The starting design was a 119-residue nanobody set against a largely helical surface of an Hpt domain-containing protein from Nocardioides.

Target sequence: MTAIPGGTSAVDTAVLDDLGRQLGAREEAEEILQMLLDSLEERLRALLQAERDGDAEVLRRVAHSLRSTSYQMGSVVLAGAAGRVEQGQADAESVLPVARAAEAEWRAWLAG

Starting binder sequence: QVQLQESGGGLVQAGGSLRLSCAASGITISDKILAWYRQTPGKQRERIAIILPDGTTSYVDSVKGRFTISRDDAKNTMYLQMNSLIPEDTAVYYCNLLRMSGRTAEAFWGRGTQVTVSS

A model of the two together, with the target as the first chain:
């Protein structure tokens, strides 16, 4: 899936709502999302470090994992950015602004 | 068709260990969120361990230090290593897989495997 430019939310919260329904409670989805948010900064640092080190295998692995988790939690936009890094089509730094936008939207969903 | 099959349950004395397996077919687990739940009669299912695609894990307090969730993507199988078992761990254990499908999340569940811990 491709990123939707301009004015588009970084997170599709309908995915998060539906995850709560599938698991039997919103709190289940909140806990999983909190795990993602708690590790996000570390994952972003690992991505940037792998690129600086020239370690293509680690770069692809971290980008792949970020893509997969982001997709599962409703951020096609962040998954897309991570996917381009995974495929060697973008620098790791390109993920940062998208990750910050998704983080803000994920935290807003947790608060509401 | 997606199927999840738990195995490895059984009767064990307190203090003992078991290793549960969850074999998946019809879906690849490597990019999925995976979890173990358990349920005792008359209670709601409880998620006790979860693993994200990036390898991040989380456990409920009652099993921390005793249970370890893991996966082998090449075998398309998730595991739960259960050590230092106590009678309170007696339950049916279910594996769970979450998949994004369009704009909806899908949860898949195994049929469950019984673990009985005798005092």

Residues are numbered sequentially along each chain, not by an antibody scheme. The binder's CDR2 lay across target Ile32, Met35, Arg43 and Ser65, while CDR3 covered target Val15, Leu19 and Leu23. CDR1 reached target Gln72, and framework Arg47 formed salt bridges with target Glu28 and Glu31. All structures and binding outcomes here were computed, and no affinity was measured.

## Candidate 1: position 101

The first swap, serine 101 to asparagine, replaced a CDR3 residue with no stable target contact. Compared with the starting design, the computed outcome was flat for binding. Asn101 found no partner either, and the start remained the running best.

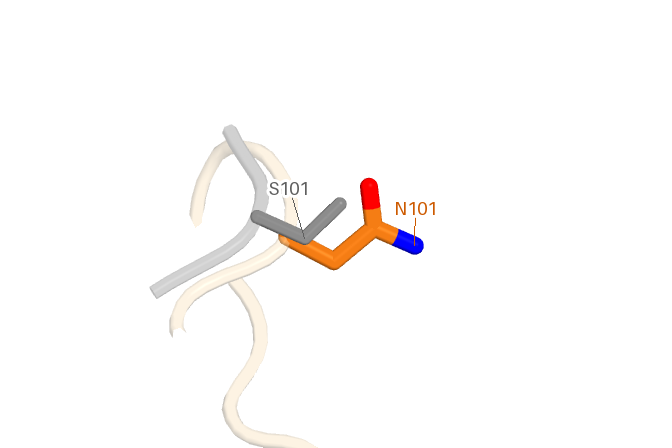
Serine 101 to asparagine, with no target residue near enough to draw; close-ups show old side chains in gray, new ones in orange and target residues in blue. The close-ups each come from a single predicted structure, whose polar contacts are dashed; the discussion ignores those that don't recur across predictions.

## Candidate 2: position 31

Aspartate 31 to glycine altered a CDR1 residue whose backbone hydrogen-bonded to target Gln72. Once this swap was made, the predicted interaction was about as strong as before. Gly31 only grazed target Ser68 and Gln72, suggesting that the lost bond mattered little. Asp31 was kept.

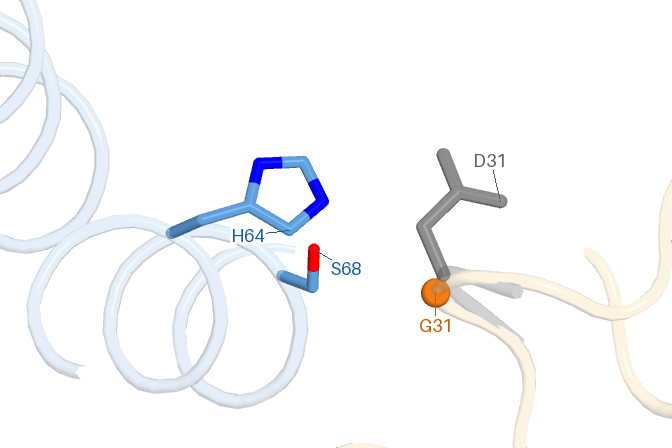
Aspartate 31 to glycine, beside target His64 and Ser68.

## Candidate 3: positions 53 and 56

Proline 53 to aspartate was paired with threonine 56 to isoleucine in CDR2. Pro53 had rested on target Ser68 and Thr69, and Thr56 had hydrogen-bonded to target Arg43. With both in place, the binder was predicted to outperform the running best, and replaced it.

Asp53 hydrogen-bonded to target Ser68 and Gln72, and neighbouring Asp54 gained a bond to target Ser65, while Ile56 made only faint contact. A carboxylate plausibly suited this patch of hydroxyl and amide groups, although neither swap was tested alone.

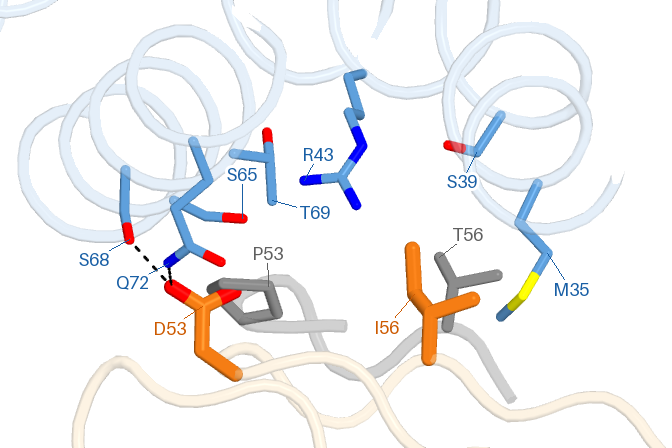
Proline 53 to aspartate and threonine 56 to isoleucine, with target Arg43, Ser68, Thr69 and Gln72 among the residues drawn.

## Candidate 4: positions 58 and 104

Serine 58 to leucine came with threonine 104 to leucine. In CDR2, Ser58 had lain against target Met35; in CDR3, Thr104 had brushed target Val15 and Asp18. The computed effect on binding was negative, and both swaps were dropped.

Leu58 contacted target Glu31 as well as Met35, and Leu104 remained marginal, near target Asp18. Placing hydrocarbon beside acidic groups may have been unfavourable, but the cost could not be assigned to either swap.

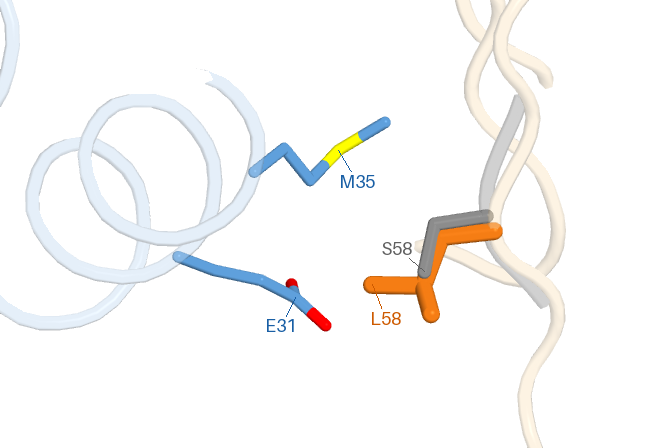
Serine 58 to leucine, beside target Glu31 and Met35.

## Candidate 5: position 58

Serine 58 to tryptophan revisited the contact with target Met35, this time alone. Once it was made, the modelled interaction was severely undermined, and Ser58 stayed. Trp58 still lay on Met35, so the contacts did not explain the loss; the broad double ring may have fitted poorly.

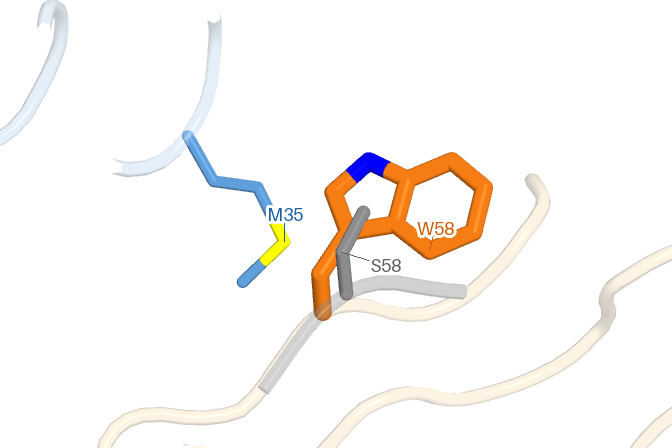
Serine 58 to tryptophan, beside target Met35.

## Candidate 6: positions 52 and 53

Leucine 52 to isoleucine was combined with aspartate 53 to valine. Leu52 had sat against target Met35, and Asp53 had bonded to target Ser68 and Gln72. With these swaps, the binder was predicted to underperform the running best by a wide margin, and was set aside.

Ile52 contacted target Thr69 instead, Val53 could not make the side-chain hydrogen bonds, and binder Asp54 lost its salt bridge to target Arg43. Two adjacent β-branched residues may have displaced the loop.

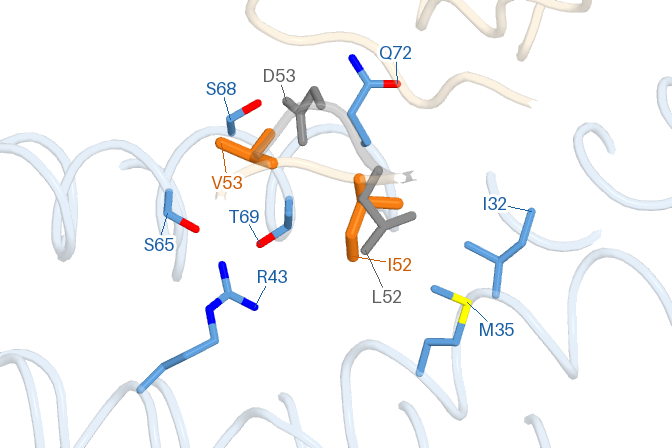
Leucine 52 to isoleucine and aspartate 53 to valine, near target Met35, Arg43, Ser68, Thr69 and Gln72.

## Candidate 7: position 96

Asparagine 96 to tryptophan enlarged a CDR3 residue that just reached target Leu23. Against the running best, the calculated outcome was negative, and Asn96 was retained. Trp96 settled against Leu23, but binder Tyr37 lost its hydrogen bond to target Glu28, and binder Asp54 left target Ser65. The added bulk may have shifted the binder.

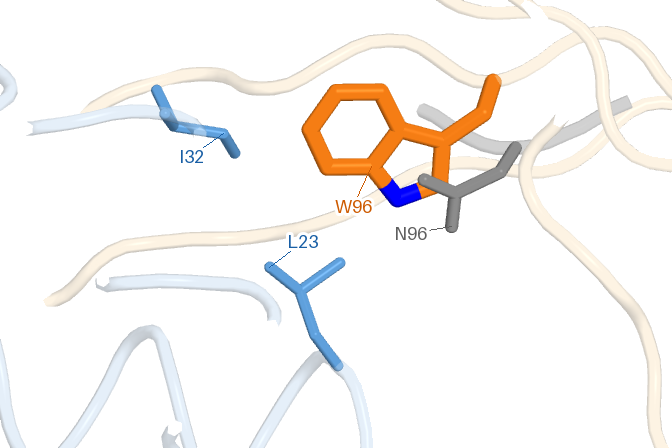
Asparagine 96 to tryptophan, beside target Leu23 and Ile32.

## Candidate 8: positions 33 and 104

Isoleucine 33 to methionine, in CDR1, accompanied threonine 104 to proline. Ile33 had lightly touched target Ile32, Gln72 and Met73, and Thr104 had skimmed target Val15 and Asp18. Once both were made, the predicted interaction was greatly weakened, so neither was kept.

Met33 pressed against target Gln72 and Met73, and Pro104 against target Asp18, but binder Ala105 lost its backbone hydrogen bond to Asp18. Proline may have distorted that stretch of CDR3, though the methionine could also have contributed.

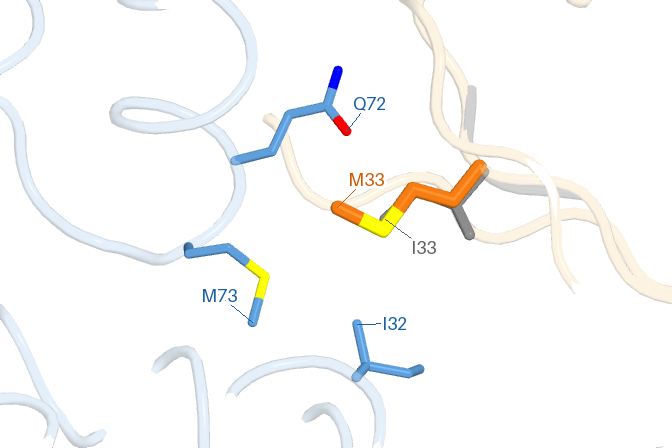
Isoleucine 33 to methionine, beside target Ile32, Gln72 and Met73.

## Candidate 9: positions 53 and 101

Aspartate 53 to isoleucine was tried with serine 101 to asparagine. Asp53 had bonded to target Ser68 and Gln72, and the Ser101 backbone by now bonded to target Tyr71. With this pair, the binder fell far below the running best in predicted binding, and was discarded.

Ile53 offered only nonpolar contact with target Ser65 and Ser68, and Asn101 had no lasting partner. Because Asn101 had been neutral in the starting design, losing the aspartate was the likelier cause, consistent with the valine candidate.

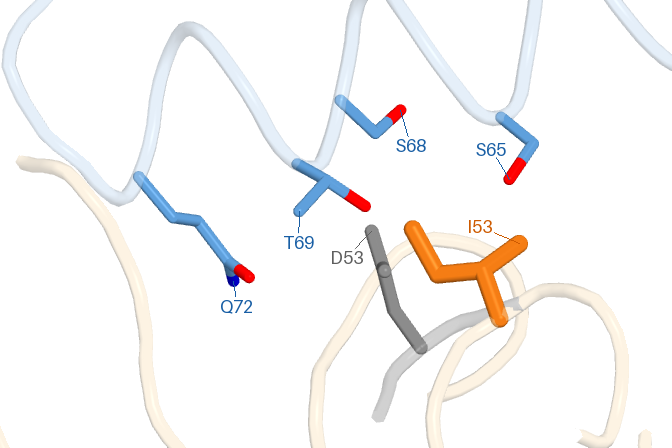
Aspartate 53 to isoleucine, beside target Ser65, Ser68, Thr69 and Gln72.

## Candidate 10: positions 50 and 54

Isoleucine 50 to glycine and aspartate 54 to arginine both altered CDR2. Ile50 had covered target Ile32 and Met35, while Asp54 had formed a salt bridge with target Arg43 and a hydrogen bond with target Ser65. The computed outcome was negative for binding, leaving the running best unchanged.

Gly50 scarcely reached Met35, and Arg54 held no stable contact. Lost hydrophobic packing, repulsion from target Arg43, or both could have been responsible.

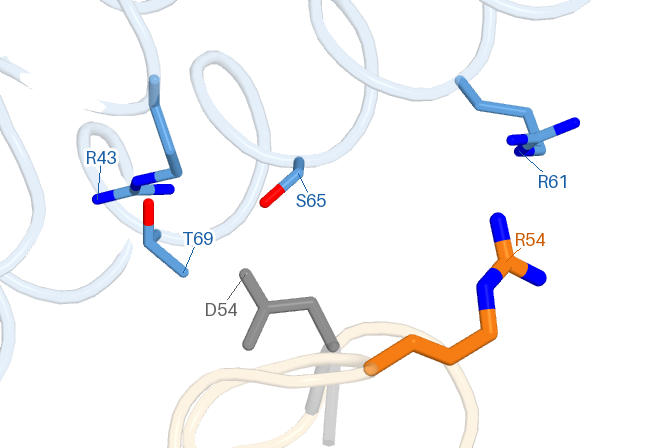
Aspartate 54 to arginine, near target Arg43, Arg61, Ser65 and Thr69.

## Candidate 11: positions 102 and 104

Glycine 102 to proline was joined by threonine 104 to serine in CDR3. Gly102 had grazed target Asp12, Val15, Tyr71 and Gly74, and Thr104 target Val15 and Asp18. Once both were made, the predicted interaction was strengthened, and this became the running best.

Pro102 nestled against target Tyr71 and Val76, while Ser104 stayed peripheral. Binder Ile33 and Leu52 reached target Leu36, Asp54 traded target Ser65 for Ser39, and Asp53 lost its bond to target Ser68. Proline may have added nonpolar contact and stiffened the loop, but its share was not isolated.

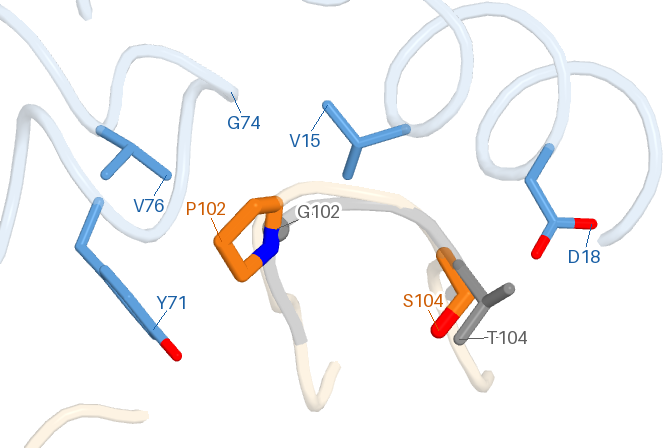
Glycine 102 to proline and threonine 104 to serine, with target Val15, Asp18, Tyr71, Gly74 and Val76.

## Candidate 12: position 106

Glutamate 106 to arginine reversed the charge of a CDR3 residue in slight contact with target Gln22. With it in place, the binder roughly matched the running best in the model. Arg106 was equally peripheral, which probably made its charge unimportant. Glu106 remained.

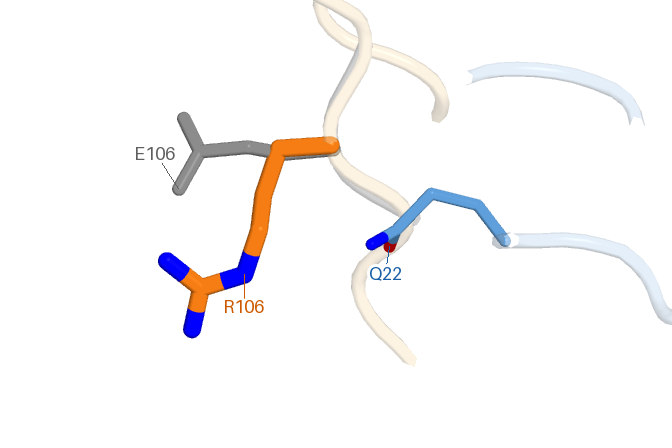
Glutamate 106 to arginine, beside target Gln22.

## Candidate 13: position 103

Arginine 103 to histidine replaced the CDR3 salt-bridge partner of target Asp12. The computed outcome was flat for binding, and Arg103 was kept. His103 hydrogen-bonded to Asp12, apparently an adequate substitute.

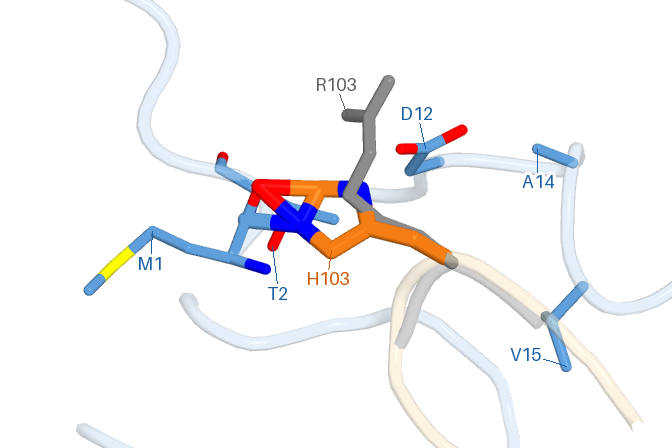
Arginine 103 to histidine, near target Asp12, Ala14 and Val15.

## Candidate 14: position 58

Serine 58 to tyrosine again changed the residue lying against target Met35. Once it was made, the modelled interaction was stronger, and the swap entered the running best.

Tyr58 lay on Met35, and binder Asp53 gained a hydrogen bond to target Thr69. Aromatic rings pack well on methionine, and tyrosine may have fitted where the wider tryptophan had not. The two were tested in different backgrounds, however, and the contacts did little to distinguish them.

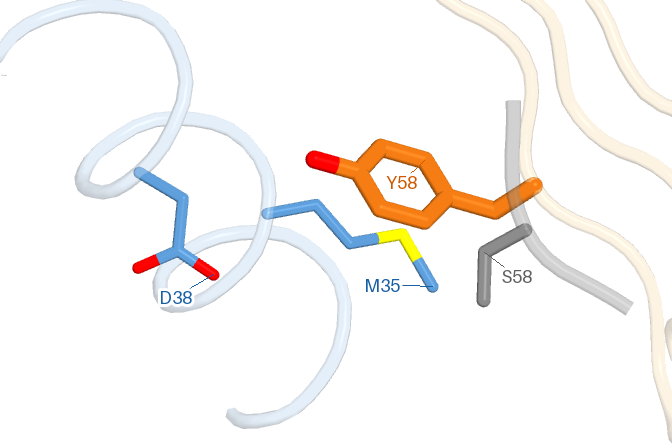
Serine 58 to tyrosine, beside target Met35 and Asp38.

## Candidate 15: positions 52 and 58

Leucine 52 to phenylalanine was paired with tyrosine 58 to glutamine. Both old residues had contacted target Met35, and Leu52 also target Leu36. With these swaps, the binder was predicted to underperform the running best, and neither was adopted.

Gln58 still met Met35, but Phe52 sat only loosely near target Met35, Leu36 and Arg43, and binder Ile33 lost Leu36. Poorer packing on this hydrophobic patch was a plausible cause, with either swap potentially involved.

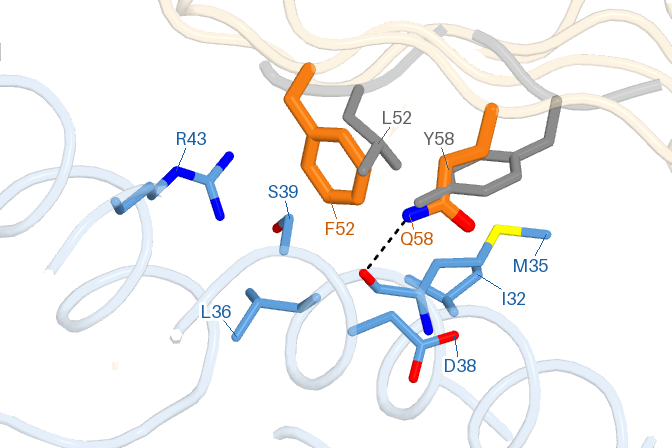
Leucine 52 to phenylalanine and tyrosine 58 to glutamine, near target Ile32, Met35, Leu36 and Arg43.

## Candidate 16: position 103

Arginine 103 to lysine exchanged the residue that packed against target Asp12 and paired with its charge. Predicted binding was essentially unchanged, and Arg103 stayed. Lys103 preserved the salt bridge, suggesting, as histidine had, that several polar partners could serve.

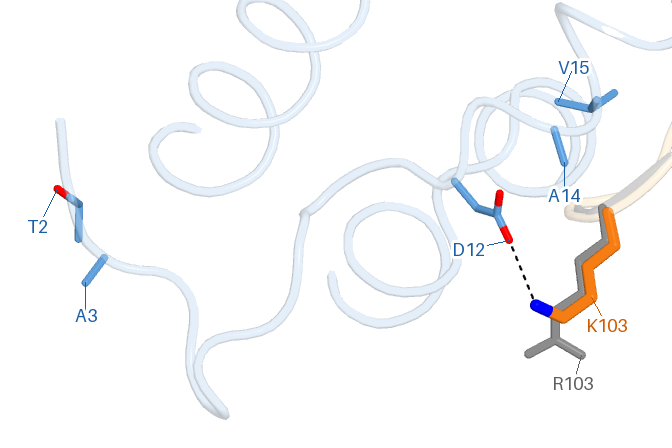
Arginine 103 to lysine, near target Asp12, Ala14 and Val15.

## The resulting design and the target's preferences

Candidate 14 was the best overall, carrying Asp53, Ile56, Tyr58, Pro102 and Ser104. Its predicted binding was far better than that of the start, and its interface was modelled with confidence.

Final binder sequence: QVQLQESGGGLVQAGGSLRLSCAASGITISDKILAWYRQTPGKQRERIAIILDDGITYYVDSVKGRFTISRDDAKNTMYLQMNSLIPEDTAVYYCNLLRMSPRSAEAFWGRGTQVTVSS

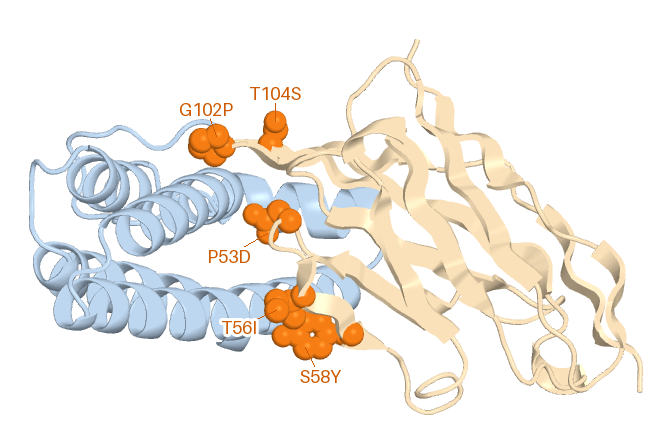
The final complex, with the target in pale blue, the binder in pale orange and side chains that differ from the start as orange spheres.

The predictions favoured a hydrophobic centre, with binder Ile33, Ile50, Leu52 and Tyr58 covering target Ile32, Met35 and Leu36. Beside it, they favoured aspartates at binder positions 53 and 54, the first bonding to target Thr69 and Gln72 and the second to target Ser39 and Arg43. In CDR3, the preferred design placed Pro102 on target Tyr71 and Val76, kept a small serine at 104, and preserved the Ala105 backbone bond to target Asp18. Binder Leu98, Met100 and Arg47, never varied, maintained contacts with target Leu19, Val15 and the Glu28/Glu31 pair, respectively. Binder positions 31, 103 and 106 tolerated the swaps tried.

The predictions disfavoured tryptophan at binder position 58 or 96. Less certainly, because these came in pairs, they argued against branched hydrophobic residues at 53, arginine at 54, glycine at 50, methionine at 33, leucine or glutamine at 58, leucine or proline at 104, and replacing Leu52.